# An antibody against the helical face of a KTSC domain

A histidine stands on a short helix among leucines, a phenylalanine and a methionine, offering both a flat ring and hydrogen bonds in a largely greasy patch. It belongs to our target, a KTSC domain-containing protein from Winslowiella, and our binder is an antibody Fv. Every structure and binding outcome here comes from computation, not from measurement.

The target sequence: MKRRSVNSSKIHTVAYDMENKLLEIEFQQRDIYRYQQVPLTVFHLLMAAESKGQFFAENIRHHYPANRIG

The starting antibody: VH: EVQLQESGPGLVKPSETLSLTCTVSGFSLSSYYVSWVRQPPGKGLEWLGVMGTGGLKAYNSVFKSRLTISKDNSKNQVSLKLSSVTAADTAVYYCARLDSESLTFDYWGQGTLVTVSS VL: DIVLTQSPDSLAVSLGERATINCRASESLIMLDFTALHWFQQKPGQPPKLLIYRASNRASGIPDRFSGSGSRTDFTLTISSLQAEDVAVYYCHQTYKDPFTFGGGTKVEIK

Numbering runs sequentially along each chain. The histidine is target His44, initially met by heavy-chain Leu103 and light-chain Met31 and Thr95. Each design adds mutations to the best so far, which we call the reference.

## The rim of the site

Does the design with heavy-chain K57R and light-chain D98Q lose predicted affinity? No, it gains affinity and becomes the reference. In CDR-L3, Asp98 holds a negative charge near target Glu50. Glutamine plausibly relieves that repulsion, keeping the backbone hydrogen bond to target Ala48 and nestling against it. In CDR-H2, Arg57 gives up the lysine's faint touch on target Asn59, though its share in the result is unknown.

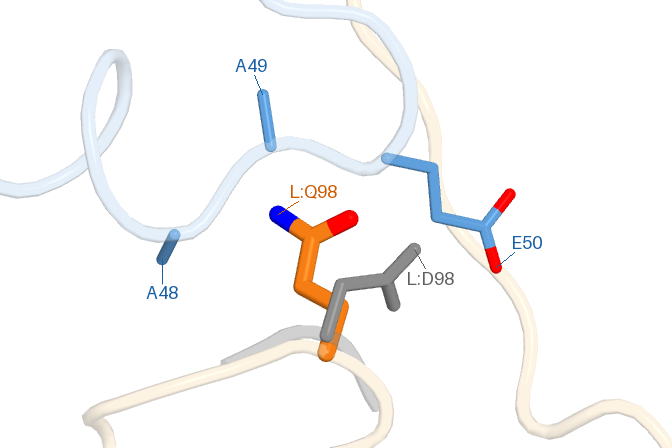
Light-chain D98Q near target Ala48 and Glu50, with the old side chain gray, the new one orange and target residues blue. Here and below, any dashes link polar atoms that lie close in one sampled model; the discussion ignores those that don't recur across predictions.

How does heavy-chain T53I, G54K and S100N compare with the reference? It matches it closely in predicted affinity, so the reference stays. In CDR-H2, position 53 makes no lasting contact either way, while Lys54 reaches target His63. In CDR-H3, Asn100 turns a glancing contact with target Thr41 into a hydrogen bond. New contacts need not add up to a gain.

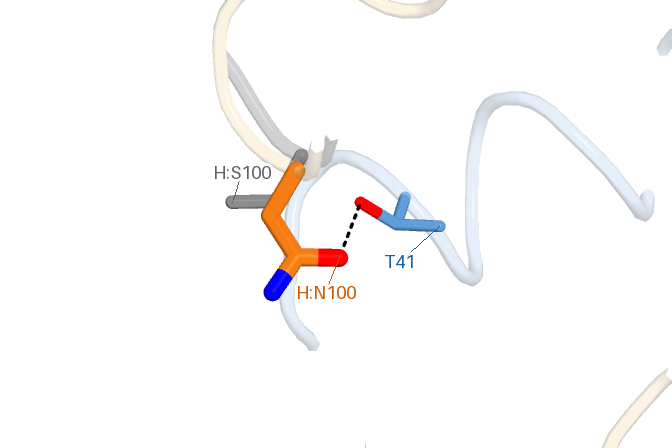
Heavy-chain S100N beside target Thr41.

## Around target His44 and Arg4

Is heavy-chain L103F with light-chain L32D and A36E predicted to be an improvement? Yes, and all three mutations are carried forward. In CDR-H3, Phe103 lies against target His44 and Leu45, where leucine met Leu40 and His44. In CDR-L1, Asp32 replaces a greasy contact with target Arg4 by a salt bridge, and Glu36 just grazes His44. Heavy-chain Arg57 and Ser61 also gain hydrogen bonds to target Asn59 and Glu50, so the credit cannot be assigned.

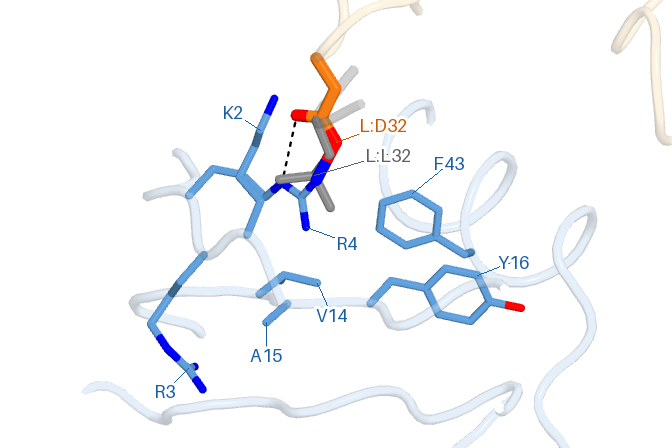
Light-chain L32D with target Lys2, Arg4 and Phe43.

Is heavy-chain G54T with F103L affinity-enhancing, affinity-reducing or neutral? Affinity-reducing, by prediction. Thr54 finds no stable partner, and the restored leucine shifts toward target Leu40 and Thr41, leaving Leu45. Light-chain Arg54 loses a hydrogen bond to target His44, while light-chain Thr95 regains one. The aromatic ring may fill this spot better, although Thr54 could contribute to the loss.

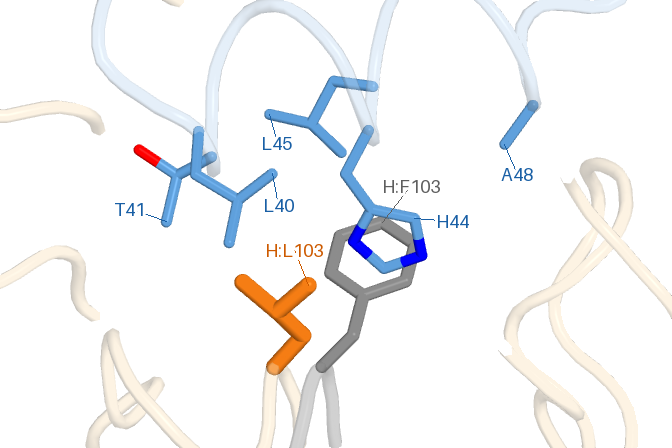
Heavy-chain F103L among target Leu40, Thr41, His44 and Leu45.

With heavy-chain Y33G and light-chain D32T and E36D, does the modelled binder become less sticky? Yes, far less. In CDR-H1, Tyr33 covers target Thr41 and Leu45, and glycine has no side chain to replace it. Neutral Thr32 cannot form the salt bridge to target Arg4, while position 36 still only skims His44. Both the missing ring and the missing charge are plausible causes.

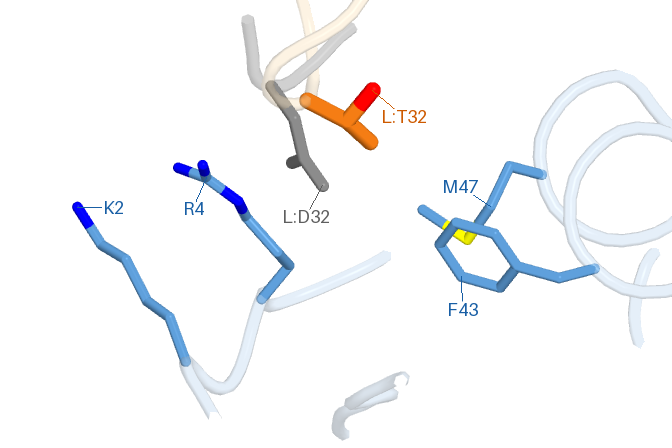
Light-chain D32T with target Lys2, Arg4 and Phe43.

Does heavy-chain G54K and S100N with light-chain F34W lose affinity? No, predicted affinity is about preserved, and the reference stands. Lys54 now rests on target Tyr64, and Asn100 again bonds to Thr41. In CDR-L1, the larger Trp34 reaches target Met18 and His44, where phenylalanine only brushed His44. The contacts do not explain why this brings no gain.

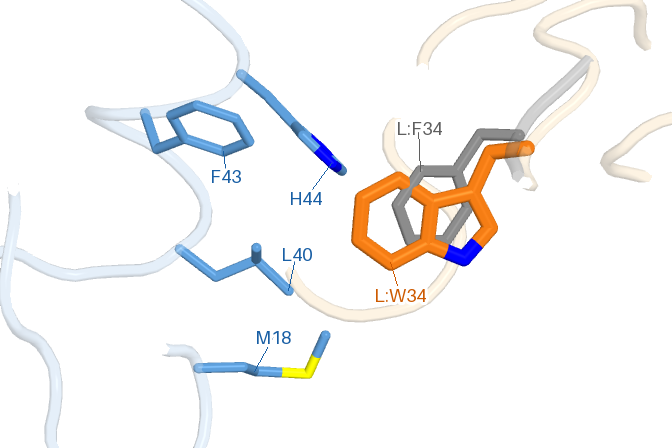
Light-chain F34W near target Met18 and His44.

Where does light-chain D32E with F34Y stand against the reference? It falls short in predicted affinity. Glu32 keeps the salt bridge to target Arg4, and Tyr34 stays at the fringe of His44, but neighbouring light-chain Met31 loses target Phe43. The longer acid or the added hydroxyl may nudge the loop.

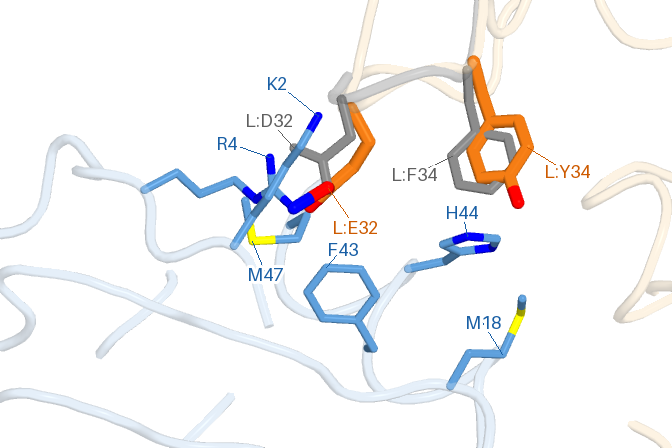
Light-chain D32E and F34Y with target Arg4, Phe43 and His44.

## Target Leu45 and its neighbours

Is heavy-chain L56N with light-chain D32Q a predicted improvement? No, it is a long step backward. In CDR-H2, Leu56 sits against target Val42, Leu45, Phe55 and Asn59. Polar asparagine keeps only Asn59, abandoning the hydrophobic cluster. Gln32 meanwhile trades the Arg4 salt bridge for contact with target Phe43. Either loss could be costly.

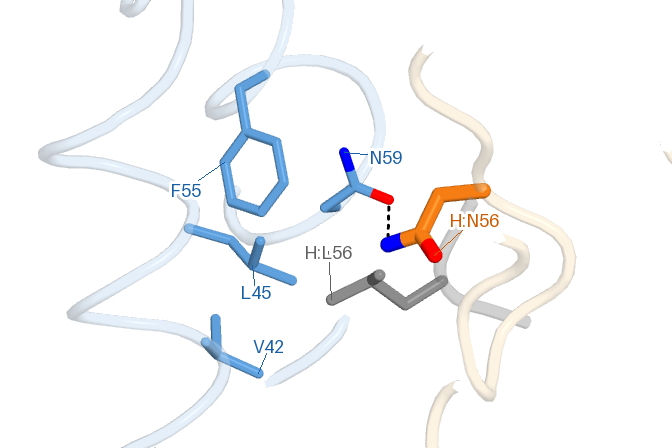
Heavy-chain L56N with target Val42, Leu45, Phe55 and Asn59.

How would you classify heavy-chain R57S with light-chain F100L? It is computed to be strongly affinity-reducing. In CDR-L3, Phe100 spans target Leu45 and Ala48, while the smaller leucine holds neither, which suggests that greasiness without reach is not enough. Ser57 also lacks the backbone hydrogen bond that Arg57 makes to target Asn59.

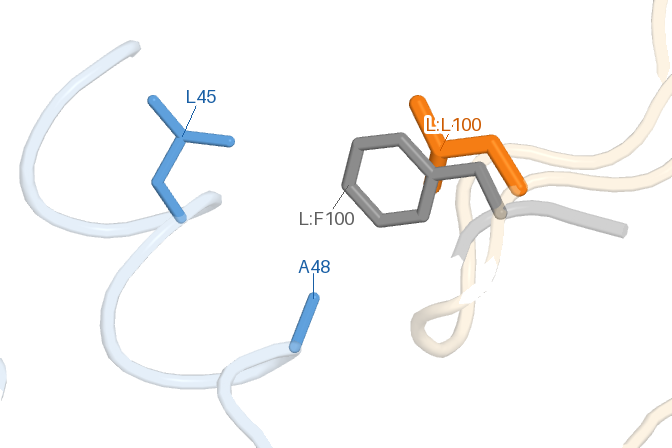
Light-chain F100L near target Leu45 and Ala48.

Does heavy-chain Y33I with light-chain D32E make the binder less sticky? Yes, much less in the prediction. Ile33 hardly reaches target Thr41 and Leu45, which the tyrosine ring covers. Glu32 again retains the Arg4 salt bridge, and light-chain Met31 slips off target Phe43 and His44. This drop exceeds the earlier one involving D32E, pointing toward the lost ring without isolating it.

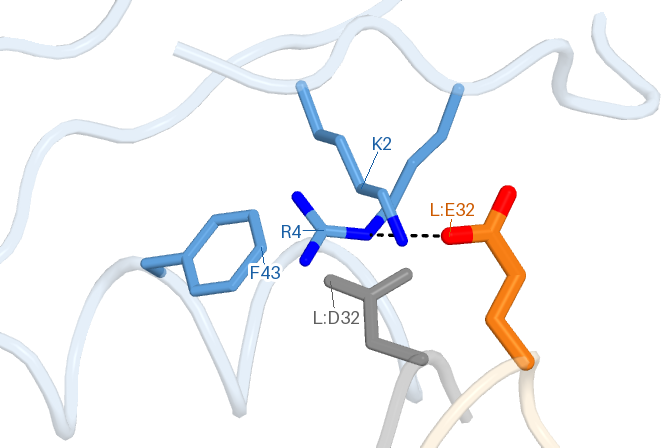
Light-chain D32E with target Lys2, Arg4 and Phe43.

Does heavy-chain T53V, F103Q and T104A lose predicted affinity? Yes, a great deal. Positions 53 and 104 stay clear of the target before and after. Gln103 makes hydrogen bonds to target Thr41 and His44 but gives up Leu45, and light-chain Arg54 loses its bond to His44. Polar contacts seem a poor exchange for the ring, though the other mutations could alter loop shape.

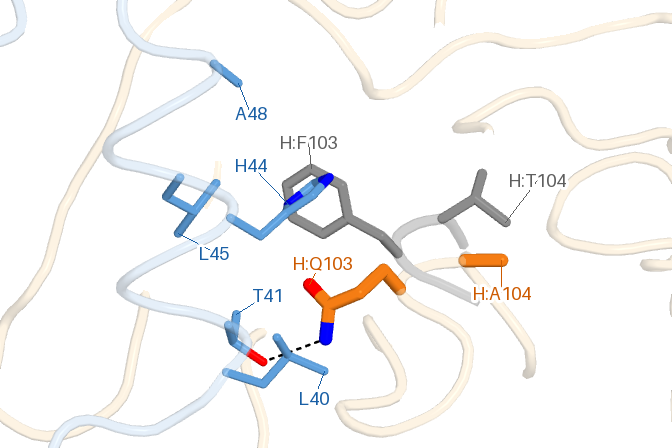
Heavy-chain F103Q and T104A near target Thr41, His44 and Leu45.

How does light-chain Y96W with F100I compare with the reference? It falls far short in the prediction. In the reference, CDR-L3 touches target Met47 and Ala48 lightly through Tyr96, and Leu45 and Ala48 more fully through Phe100. The mutant cannot be placed reliably on the target, so no new contacts are available to explain the drop.

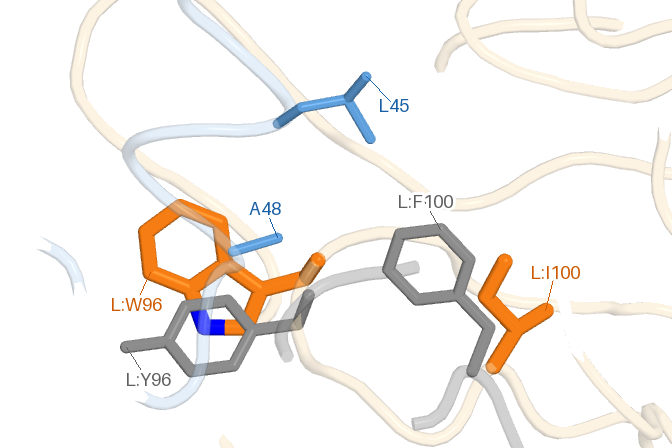
Light-chain F100I and Y96W with target Leu45 and Ala48.

## Along the helix and its flanks

Is heavy-chain S100N with light-chain F34Y predicted to improve on the reference? No, it is a step backward. Asn100 bonds to target Thr41 once more, Tyr34 only skims target Met18, Leu40 and His44, and light-chain Met31 loses Phe43. Since S100N appears in neutral designs and F34Y only in weaker ones, suspicion falls on the tyrosine.

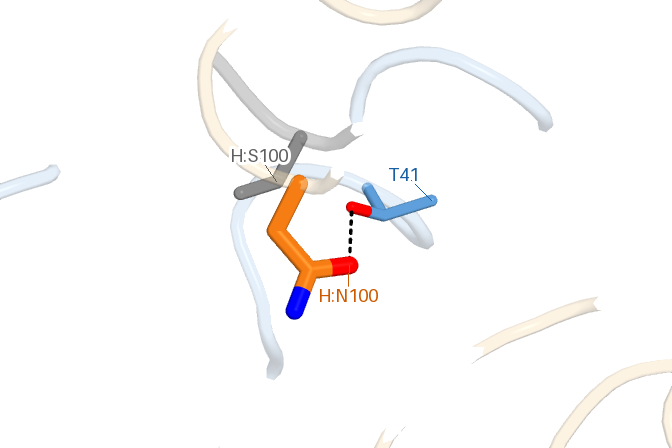
Heavy-chain S100N next to target Thr41.

Does heavy-chain L56F with light-chain F100L enhance affinity, reduce it or leave it alone? The prediction is a sharp reduction. Phe56 keeps target Leu45, Phe55 and Asn59 but not Val42, and the hydrogen bonds from heavy-chain Arg57 and Ser61 disappear. Leu100 again misses target Leu45 and Ala48. Because F100L also appears in another steep loss, we cannot judge Phe56 alone.

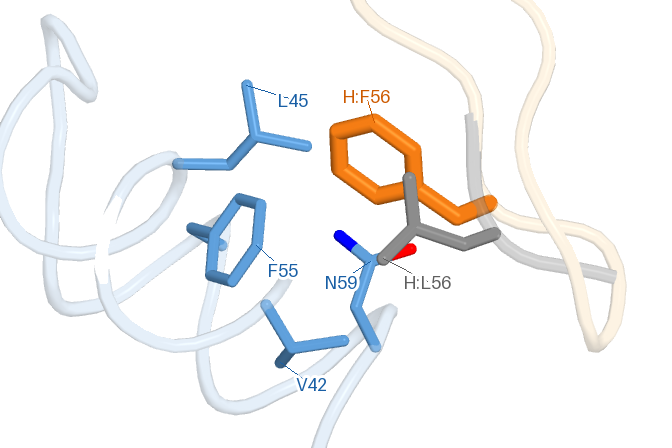
Heavy-chain L56F with target Val42, Leu45, Phe55 and Asn59.

With heavy-chain G54K and light-chain M31L, does the binder become less sticky? No, it is predicted to become stickier, and both mutations are kept. Where glycine only grazed target His63, Lys54 makes a backbone hydrogen bond to it and leans on Tyr64. In CDR-L1, Leu31 keeps target Met47 but releases Phe43 and His44. Earlier designs with G54K were neutral, so leucine or the pairing may matter, but its reduced contacts do not show why. Evidently, losing Phe43 here need not be harmful.

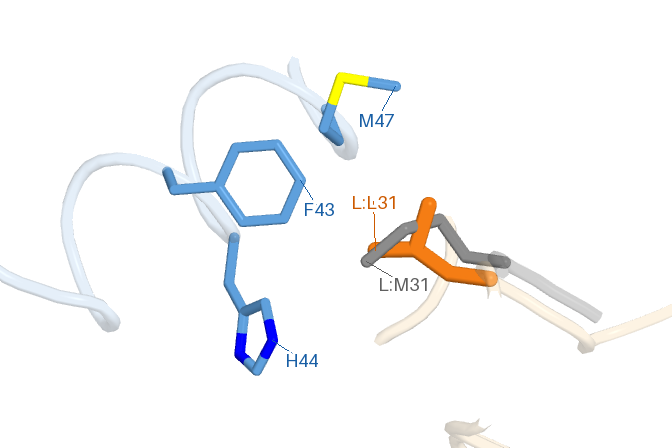
Light-chain M31L with target Phe43, His44 and Met47.

## What the target asks of a binder

This last design is the best overall, with a confidently modelled interface and a predicted affinity far above the start. It carries heavy-chain G54K, K57R and L103F, and light-chain M31L, L32D, A36E and D98Q.

Its sequence: VH: EVQLQESGPGLVKPSETLSLTCTVSGFSLSSYYVSWVRQPPGKGLEWLGVMGTKGLRAYNSVFKSRLTISKDNSKNQVSLKLSSVTAADTAVYYCARLDSESFTFDYWGQGTLVTVSS VL: DIVLTQSPDSLAVSLGERATINCRASESLILDDFTELHWFQQKPGQPPKLLIYRASNRASGIPDRFSGSGSRTDFTLTISSLQAEDVAVYYCHQTYKQPFTFGGGTKVEIK

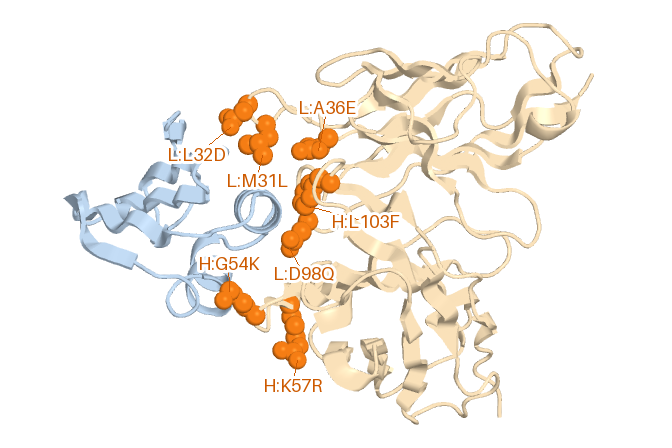
The whole final complex, with the target pale blue, the binder pale orange and side chains that differ from the start as orange spheres.

The predictions favor a hydrophobic collar around target Leu45: aromatic rings at heavy-chain 33 and 103 and light-chain 100, with leucine at heavy-chain 56. Target His44 takes the ring of heavy-chain Phe103 and a hydrogen bond from light-chain Arg54.

At the edges, they favor aspartate at light-chain 32, facing target Lys2 and Arg4, and neutral glutamine at light-chain 98, near target Glu50. Heavy-chain Lys54 and light-chain Leu31 are favored as a pair.

Because every design changes several residues, the cautions are inferences too. The predictions argue against shrinking the collar's rings, making the collar polar, replacing light-chain Asp32, or putting tyrosine at light-chain 34. An extra hydrogen bond to target Thr41 brings no evident reward.